The target is a Gcp-like domain-containing protein from Candidatus Levybacteria, possibly a single domain of it: MVRLTIDTTDSAQVMVGLCIDEKEDKIVQDVERGNSQKVLLLIDTLLKQNRLHPTEIDEVEVNSGPGSFTGIKVGVSLANALGFALNVPVNGGISAKPKYE

The starting antibody Fv, with its heavy chain (HC) and light chain (LC) each numbered sequentially: VH: EVQLVESGGGLVQPGGSLRLSCAASGFTDDDHPMHWVRQAPGKGLEWVASIDMGDGVTYYADSVKGRFTISADTSKNTAYLQMNSLRAEDTAVYYCARNVWKLTDFQLEYENYWGQGTLVTVSS VL: DIQMTQSPSSLSASVGDRVTITCRASQDIYKRLAWYQQKPGKAPKLLIYSASTLQSGVPSRFSGSRSGTDFTLTISSLQPEDFATYYCQQKPLGTDAYTFGQGTKVEIK

The predicted pose of the binder on its target:
């Protein structure tokens, strides 16, 4: 089981993580301006560090909030786009919904 | 325009050595792993060795460990397979292969490339 | 270690037939299986990855499915150009190693 995790709810940092069966690996990066391109780059880096192709991701989890309004939009939108592109569930379903409160 | 080209195959005596090359050209991202896969005459595909072009980490099939060494020259986007202590059962067409991907907001581009192969014959 | 058992080893079929080839993993690999086609004298060609995702440029008569650890490649209506040997392939997690099935030769009567 390979689970990709994304957390962009903090305005000062981005976290991407992989859970590979029982092993976890993650990147946390301080950001001045987070956007989907920077998050995708971190995901690509994390996959390569773990000898994984994107096609080997089984599910996506994203922190839907609460937190930074802009950050939540970036993370949830990206996670849903990845779920569609990879044909995998997001937060256990078809898509995640943001929780701004 | 994107291609993999193997070279260095030939006839060699048992116990001998050969060095195969796989030159990659036309790739926009050169850090994806490169693989050697062989096929003995009339037989199936057998993975041989892989190298991560980004960090140089290598993997080998049990059948070749200790005899074969995969390496890379990243400035030439070329992988090599040094084959030592060759045996008759190493006779095969040797292919190089590479999977590449690009992940964007809305799509996965995933491509698989193979060379046309180079024949290695190990015979007295 | 994960073993891939591919069957049958060979089959004969007529143009227009539905052909199925199976590959069984010794452990749960979720959808992490690829199918390749190889014609005589040619390098292999990727048909399907992630169990059921059709590679760009591959005809829609090819499809893949998964039921637990059993994977199936289906050709809905066999064409003369589908005479080939088919291989399943799996990559162990966390490595760049590969494992191929033994292959299935499809002969057209």
């Amino acid at each position: 089981m390979v689970r990709l995790t994304i957390d962009t709810t903090d305005s000062a940092q981005v976290m991407v993580g992989l859970c590979i069966d029982e092993k976890e690996d993650k990147i946390v990066q301080d950001v001045e301006r987070g956007n989907s391109q920077k998050v995708l780059l971190l995901i690509d880096t994390l996959l390569k560090q773990n000898r994984l192709h994107p096609t080997e991701i089984d599910e996506v989890e994203v922190n839907s909030g609460p937190g930074s309004f802009t950050g939540i939009k970036v993370g949830v939108s990206l996670a849903n786009a990845l779920g569609f592109a990879l044909n995998v569930p997001v937060n256990g379903g078809i898509s995640a919904k943001p929780k701004y409160e | 325009e994107v291609q993999l080209v193997e070279s260095g195959g030939g006839l060699v005596q048992p116990g001998g050595s050969l060095r195969l090359s796989c030159a990659a050209s036309g790739f926009t991202d050169d850090d994806h792993p490169m693989h050697w896969v062989r096929q003995a005459p009339g037989k199936g595909l057998e993975w041989v060795a892989s190298i991560d072009m980004g960090d140089g980490v290598t993997y080998y099939a049990d059948s070749v460990k200790g005899r074969f060494t995969i390496s890379a020259d990243t400035s030439k986007n070329t992988a090599y397979l040094q084959m030592n202590s060759l045996r008759a059962e190493d006779t095969a067409v040797y292919y190089c292969a590479r999977n590449v991907w690009k992940l964007t907001d809305f799509q996965l581009e995933y491509e698989n490339y193979w060379g046309q192969g180079t024949l290695v014959t190990v015979s007295s | 270690d994960i073993q891939m058992t591919q069957s049958p080893s060979s089959l004969s079929a007529s143009v227009g037939d539905r052909v199925t080839i199976t590959c069984r993993a010794s452990q749960d690999i979720y959808k992490r299986l690829a199918w390749y086609q190889q014609k005589p004298g040619k390098a292999p060609k990727l048909l399907i990855y992630s169990a059921s995702t059709l590679q760009s440029g591959v005809p829609s008569r090819f499809s893949g499915s998964r039921s637990g650890t059993d994977f199936t490649l289906t050709i809905s209506s066999l064409q003369p150009e589908d005479f080939a040997t088919y291989y399943c392939q799996q990559k162990p997690l966390g490595t760049d190693a590969y494992t191929f099935g033994q292959g299935t030769k499809v002969e057209i009567k």

All structures and effects on binding described here are computed estimates, and none has been tested by experiment.

## Trial 1

What does HC L108Q, in CDR-H3, do to the starting design? It is predicted to impair binding severely. Leucine rests against target P54 and L86, while glutamine keeps only L86, and HC Y110 loses its hydrogen bond to target H53. A polar amide probably suits this nonpolar patch poorly. The starting design remains the incumbent.

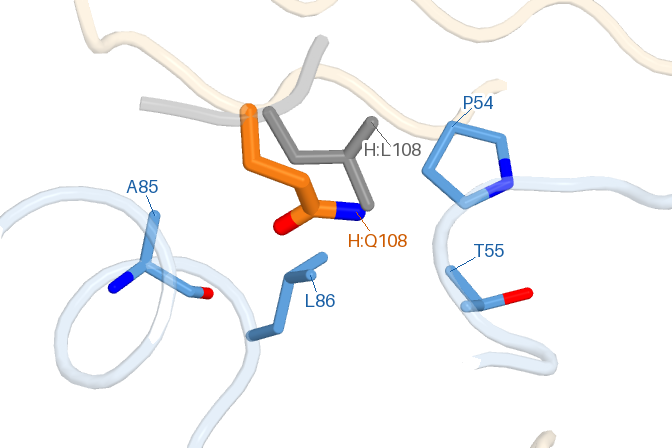
HC L108Q near target P54 and L86, with the old side chain gray, the new one orange and target residues blue. These views use one predicted model apiece and draw its polar contacts as dashes; the text counts only contacts that most of the models share.

## Trial 2

How does HC L108F fare alongside LC D96Q in CDR-L3? The modelled interface deteriorates sharply, and both edits are dropped. The original residues meet target P54 and L86 (leucine) and R51 (aspartate), but the variant cannot be placed reliably on the target. Phenylalanine may be too bulky here, though neither edit can be blamed alone.

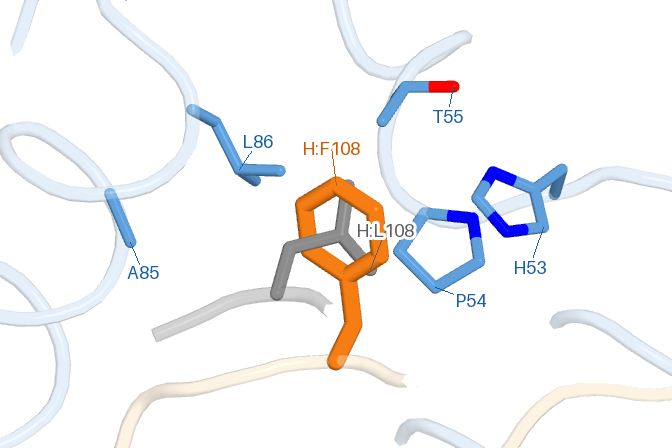
HC L108F with target H53, P54 and L86.

## Trial 3

What follows from HC Y110V in CDR-H3 with LC G94R in CDR-L3? Predicted binding is reduced, so the incumbent stays. Tyrosine lies against target H53 and T55 and hydrogen-bonds to H53, whereas valine only grazes T55. Arginine reaches target I20, which glycine did not, but LC K91 fits less closely against target E56. Losing the ring may outweigh the new contact.

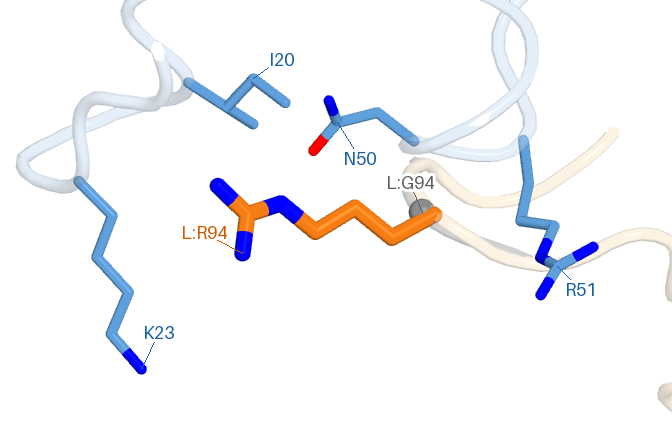
LC G94R with target I20, N50 and R51.

## Trial 4

Does pairing HC L103I in CDR-H3 with LC Y30D in CDR-L1 help? The pair is predicted to be harmful and is discarded. Isoleucine keeps leucine's contacts with target L40 and L82 and adds P54. Aspartate, however, puts a negative charge beside target D58, where tyrosine had rested, and the salt bridge to D58 passes from LC R32 to LC K31. Repulsion is a plausible cause.

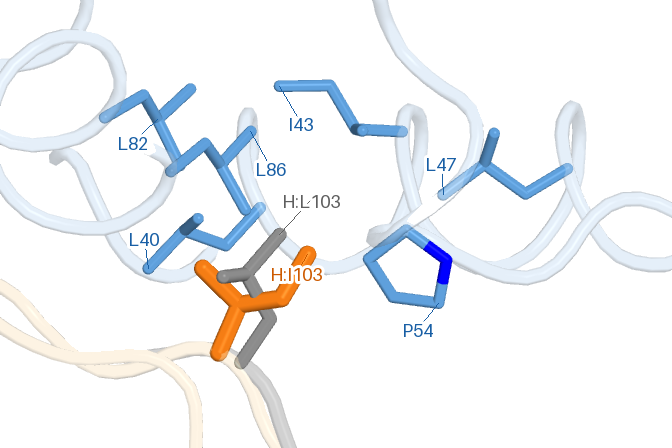
HC L103I with target L40, P54 and L82.

## Trial 5

What happens with HC V57K in CDR-H2 and LC D96S? The design is far less likely to bind, by the model, and is set aside. Both original residues touch target R51. Lysine still does, but brings a positive charge up to the arginine, while serine has no lasting contact with the target. Either change could make R51 less well accommodated.

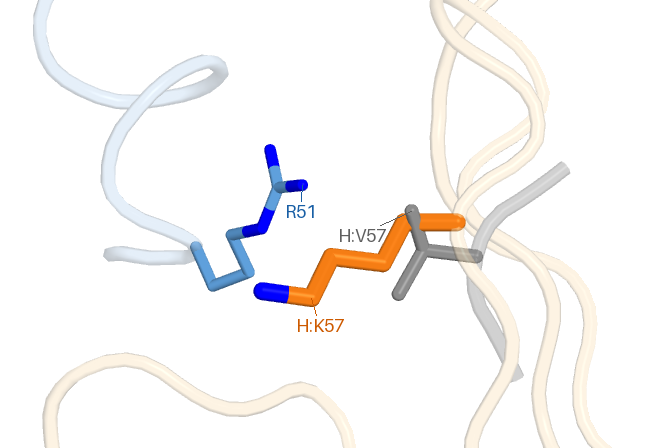
HC V57K beside target R51.

## Trial 6

How do HC T104V in CDR-H3 and LC K91T in CDR-L3 affect the design? Predicted binding is greatly reduced, and neither is kept. HC T104 only skims target L40 and L82, but LC K91 hydrogen-bonds to the target R51 backbone, lies against H53 and forms a salt bridge with E56. The variant yields no dependable complex, so suspicion of the lost lysine rests on its former contacts.

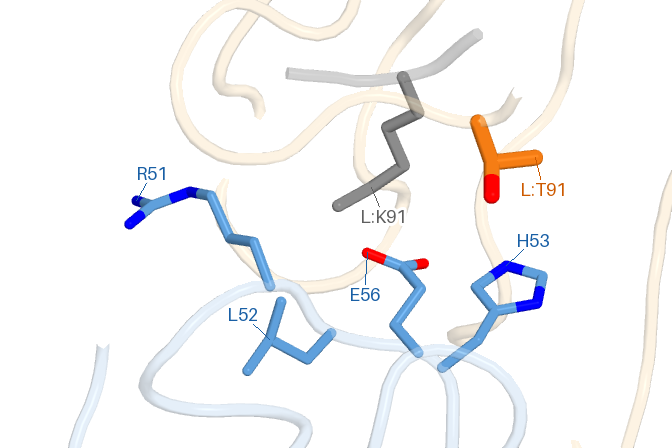
LC K91T with target R51, H53 and E56.

## Trial 7

What comes of HC D52I and HC D55V, both in CDR-H2? They are predicted to impair binding heavily, leaving the incumbent in place. Each aspartate formed a salt bridge with target R51. Isoleucine now meets target K48, valine scarcely reaches Q49, and HC N99 and HC Y110 lose interactions with target H53. Removing both acids appears to unsettle the wider interface.

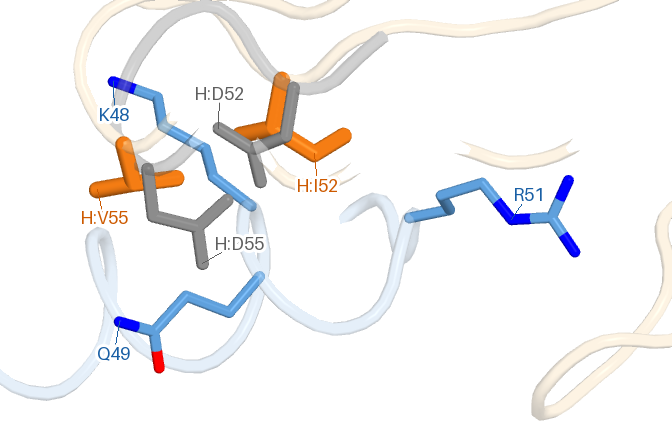
HC D52I and HC D55V near target K48, Q49 and R51, with the old binder overlaid on the new pose.

## Trial 8

What does LC D96G do on its own? It is predicted to be harmful and is not retained. Aspartate touches target R51, whereas glycine makes no consistent target contact, and HC Y110 no longer lies against target H53. This suggests that a side chain at LC 96 helps support R51, although glycine's flexibility may also matter.

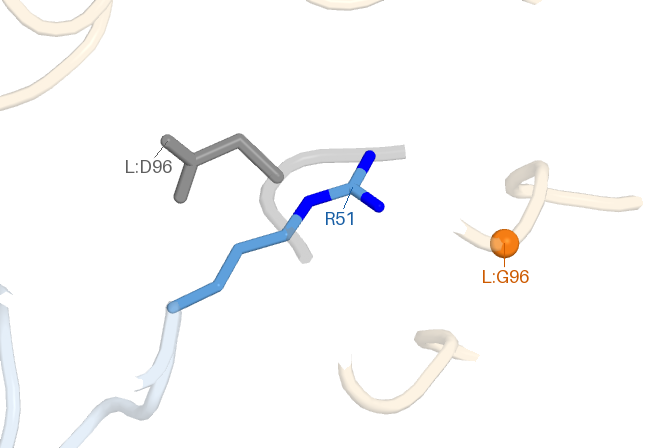
LC D96G near target R51, with the old binder overlaid on the new pose.

## Trial 9

How does the design respond to HC N99T in CDR-H3 with LC D96Y? The modelled interface improves, and this variant becomes the incumbent. Threonine preserves asparagine's contact with target H53, and tyrosine preserves aspartate's with R51. HC Y59 gains a hydrogen bond to R51, while LC R32 loses its salt bridge to target D58. An aromatic face can pair well with arginine, but the credit belongs to the two edits jointly.

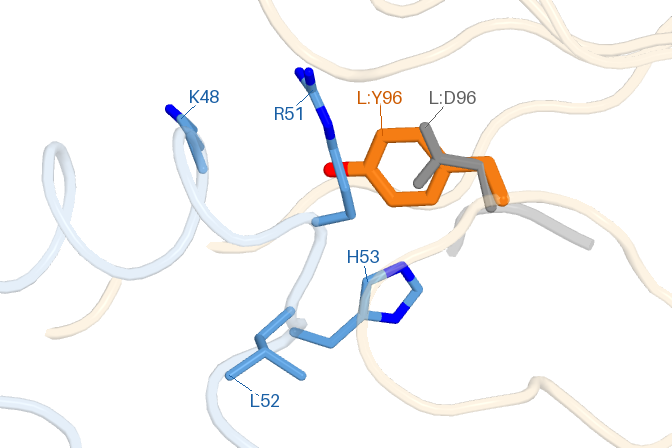
LC D96Y with target R51, L52 and H53.

## Trial 10

What is the effect of LC Y49L, a framework edit? Predicted binding is reduced, so tyrosine stays. Its ring sits against target T55, while leucine only brushes H53 and T55. Nearby, HC T99 and HC Y110 lose interactions with H53, though HC Y110 gains others with P54 and T55. The broad ring probably helps hold this stretch of the target in position.

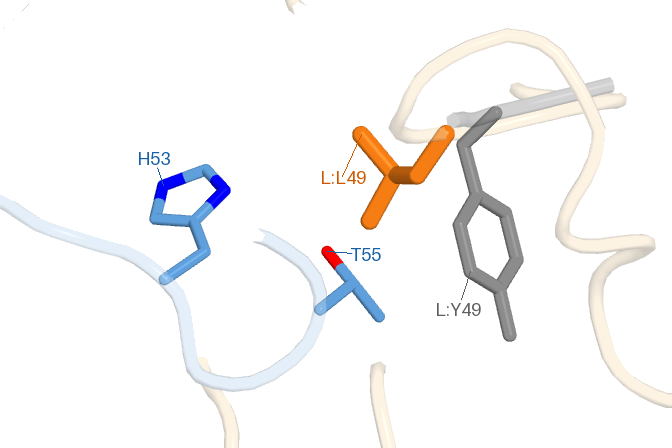
LC Y49L with target H53 and T55.

## Trial 11

What about LC Y30W together with LC L93V in CDR-L3? Predicted binding is essentially unchanged, and the incumbent stands. Tryptophan contacts target M1 instead of D58, and the shorter valine loosens leucine's hold on target V2 and I20. Meanwhile LC K31 hydrogen-bonds to the target I57 backbone, and LC R32 forms a salt bridge with E56. The gains and losses may cancel.

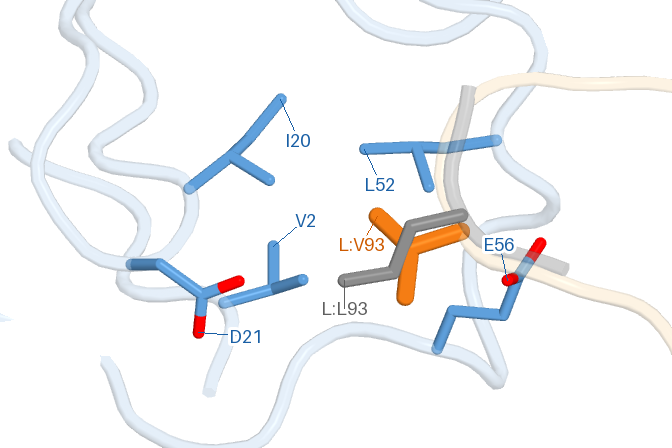
LC L93V with target V2, I20, L52 and E56.

## Trial 12

Where do HC D105E and HC Y110F, both in CDR-H3, take the design? They are predicted to improve binding and are carried forward. Aspartate hardly reached the target, while the longer glutamate hydrogen-bonds to its S36 and Q37. Phenylalanine gives up the hydrogen bond to target H53 but still covers H53 and T55. Extra reach may explain the gain, and the ring at HC 110 seems to matter more than the hydroxyl.

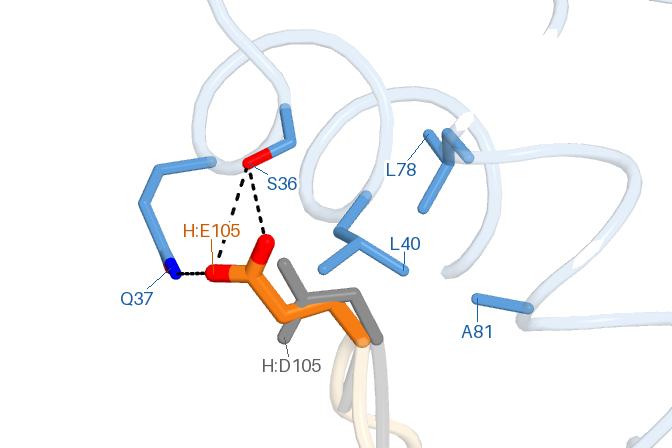
HC D105E with target S36, Q37, L78 and A81.

## Trial 13

Does HC T104S make a difference? It is predicted to be helpful, giving a new incumbent. Like threonine, serine makes only glancing contact with target L40 and L82. Its neighbors change more: HC E105 and HC F106 settle against target A81, and F106 forms a backbone-to-backbone hydrogen bond with it, although HC D31 loses its salt bridge to target K48. Removing a methyl group may let the loop seat better.

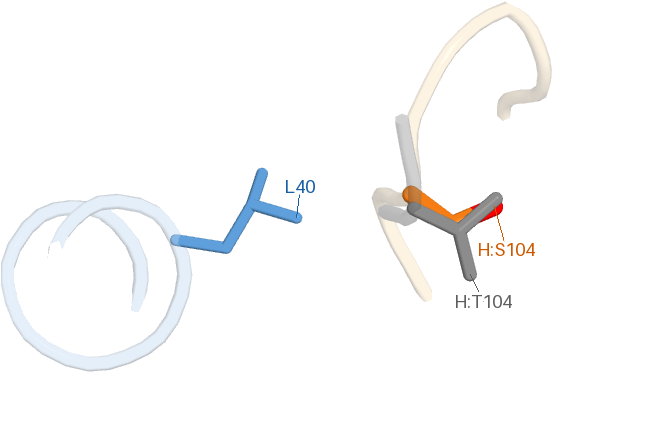
HC T104S near target L40.

## Trial 14

How does LC Y96I compare? This variant is less likely to bind, by the model, and tyrosine is retained. Isoleucine makes only faint contact with target R51, and farther away HC E105 and HC F106 lose interactions with target A81. Nonpolar bulk alone seems insufficient, and tyrosine's flat ring probably suits the arginine better.

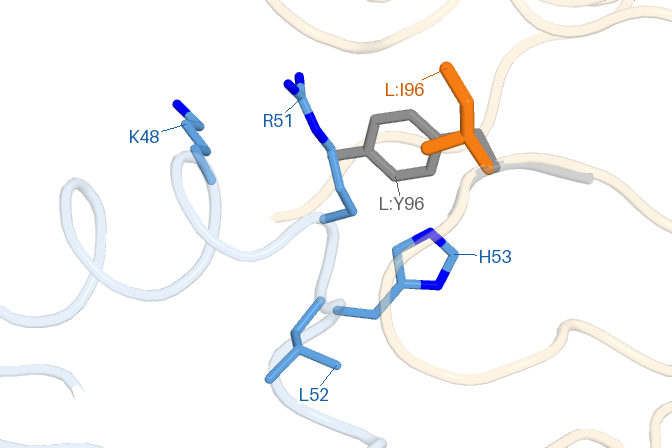
LC Y96I with target R51, L52 and H53.

## Trial 15

What results from HC D52P with HC F106Y in CDR-H3? The pair is predicted to be harmless but brings no advantage, so it is not adopted. Proline replaces a salt bridge to target R51 with close contact, and tyrosine keeps phenylalanine's interactions with target A81 and F84. The acid at HC 52 thus seems dispensable here, perhaps because HC D55 remains.

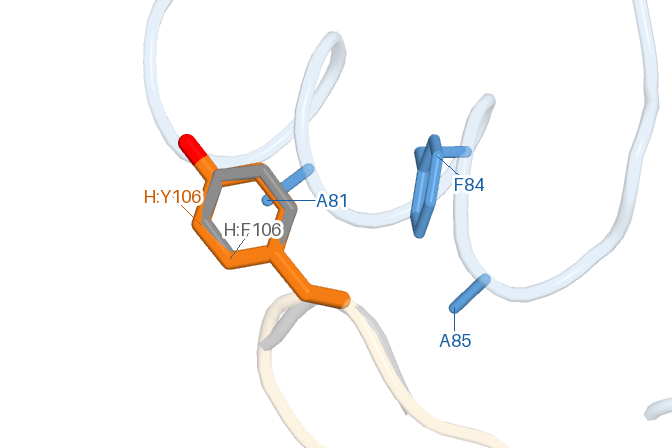
HC F106Y with target A81, F84 and A85.

## Trial 16

How do HC T99A and LC K91E fare together? The modelled interface deteriorates badly, and the incumbent is kept. Alanine retains little of threonine's contact with target H53. Glutamate loses lysine's interactions with target R51 and H53 and sets a negative charge beside E56, where a salt bridge had been. Charge reversal is the likelier cause, though it is not tested alone.

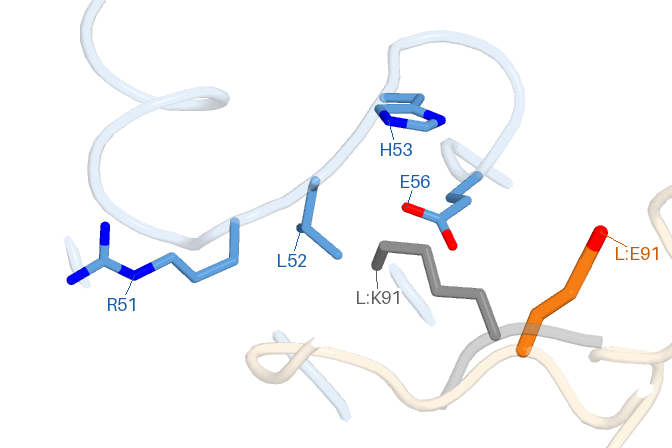
LC K91E with target R51, H53 and E56.

## Trial 17

What do HC F106R and LC Y30T do? They are predicted to impair binding and are left out. Arginine loses phenylalanine's contacts with target A81 and F84, including the backbone hydrogen bond, and merely grazes A85. Threonine loses tyrosine's contact with target D58. A charged, flexible side chain probably suits the A81 and F84 surface poorly, though either lost ring could contribute.

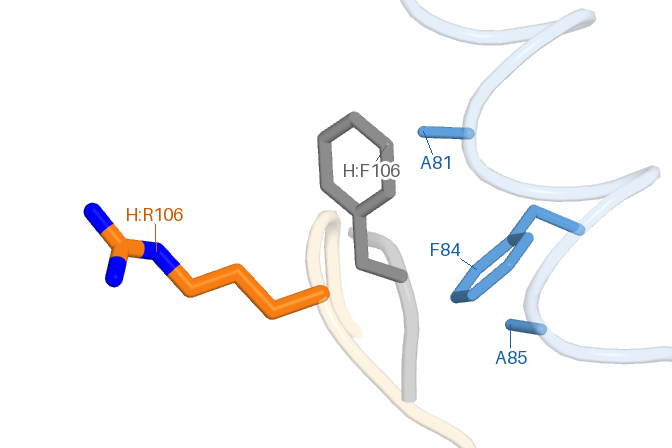
HC F106R with target A81, F84 and A85.

## What the predictions favor

The best design comes from trial 13 and carries HC N99T, HC T104S, HC D105E, HC Y110F and LC D96Y. Its modelled interface is confidently placed, and its predicted binding is much improved over the start: VH: EVQLVESGGGLVQPGGSLRLSCAASGFTDDDHPMHWVRQAPGKGLEWVASIDMGDGVTYYADSVKGRFTISADTSKNTAYLQMNSLRAEDTAVYYCARTVWKLSEFQLEFENYWGQGTLVTVSS VL: DIQMTQSPSSLSASVGDRVTITCRASQDIYKRLAWYQQKPGKAPKLLIYSASTLQSGVPSRFSGSRSGTDFTLTISSLQPEDFATYYCQQKPLGTYAYTFGQGTKVEIK

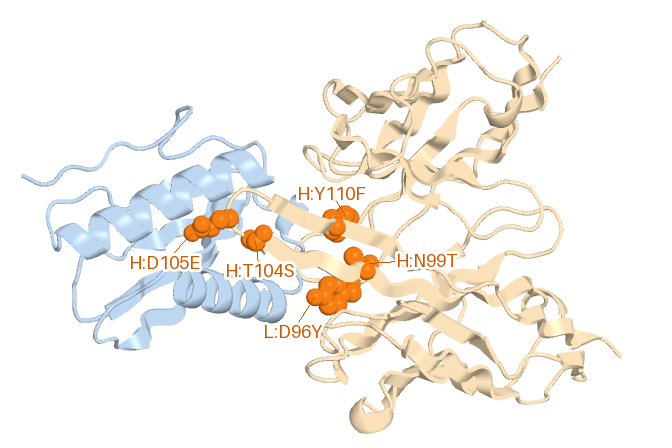
The final complex, with the target pale blue, the binder pale orange and side chains that differ from the start as orange spheres.

Around target R51, the predictions favor tyrosine at LC 96 and retained acidity at HC 52 and 55, although HC 52 tolerates proline. Target E56 calls for the positive charge of LC K91. Target H53 and T55 suit aromatic rings at HC 110 and LC 49, with HC T99 and HC W101 also meeting H53.

The nonpolar surface of target P54, L82 and L86 favors the leucines at HC 103 and 108. Near target S36, A81 and F84, the preferred combination is a small serine at HC 104, a glutamate at HC 105 and an aromatic ring at HC 106.

The predictions argue against glutamine at HC 108, leucine at LC 49, and glycine or isoleucine at LC 96. Less directly, since the evidence comes from paired edits, they also discourage acids facing target E56 or D58, lysine beside target R51, removing both CDR-H2 acids at HC 52 and 55, and giving up the rings at HC 106 and 110.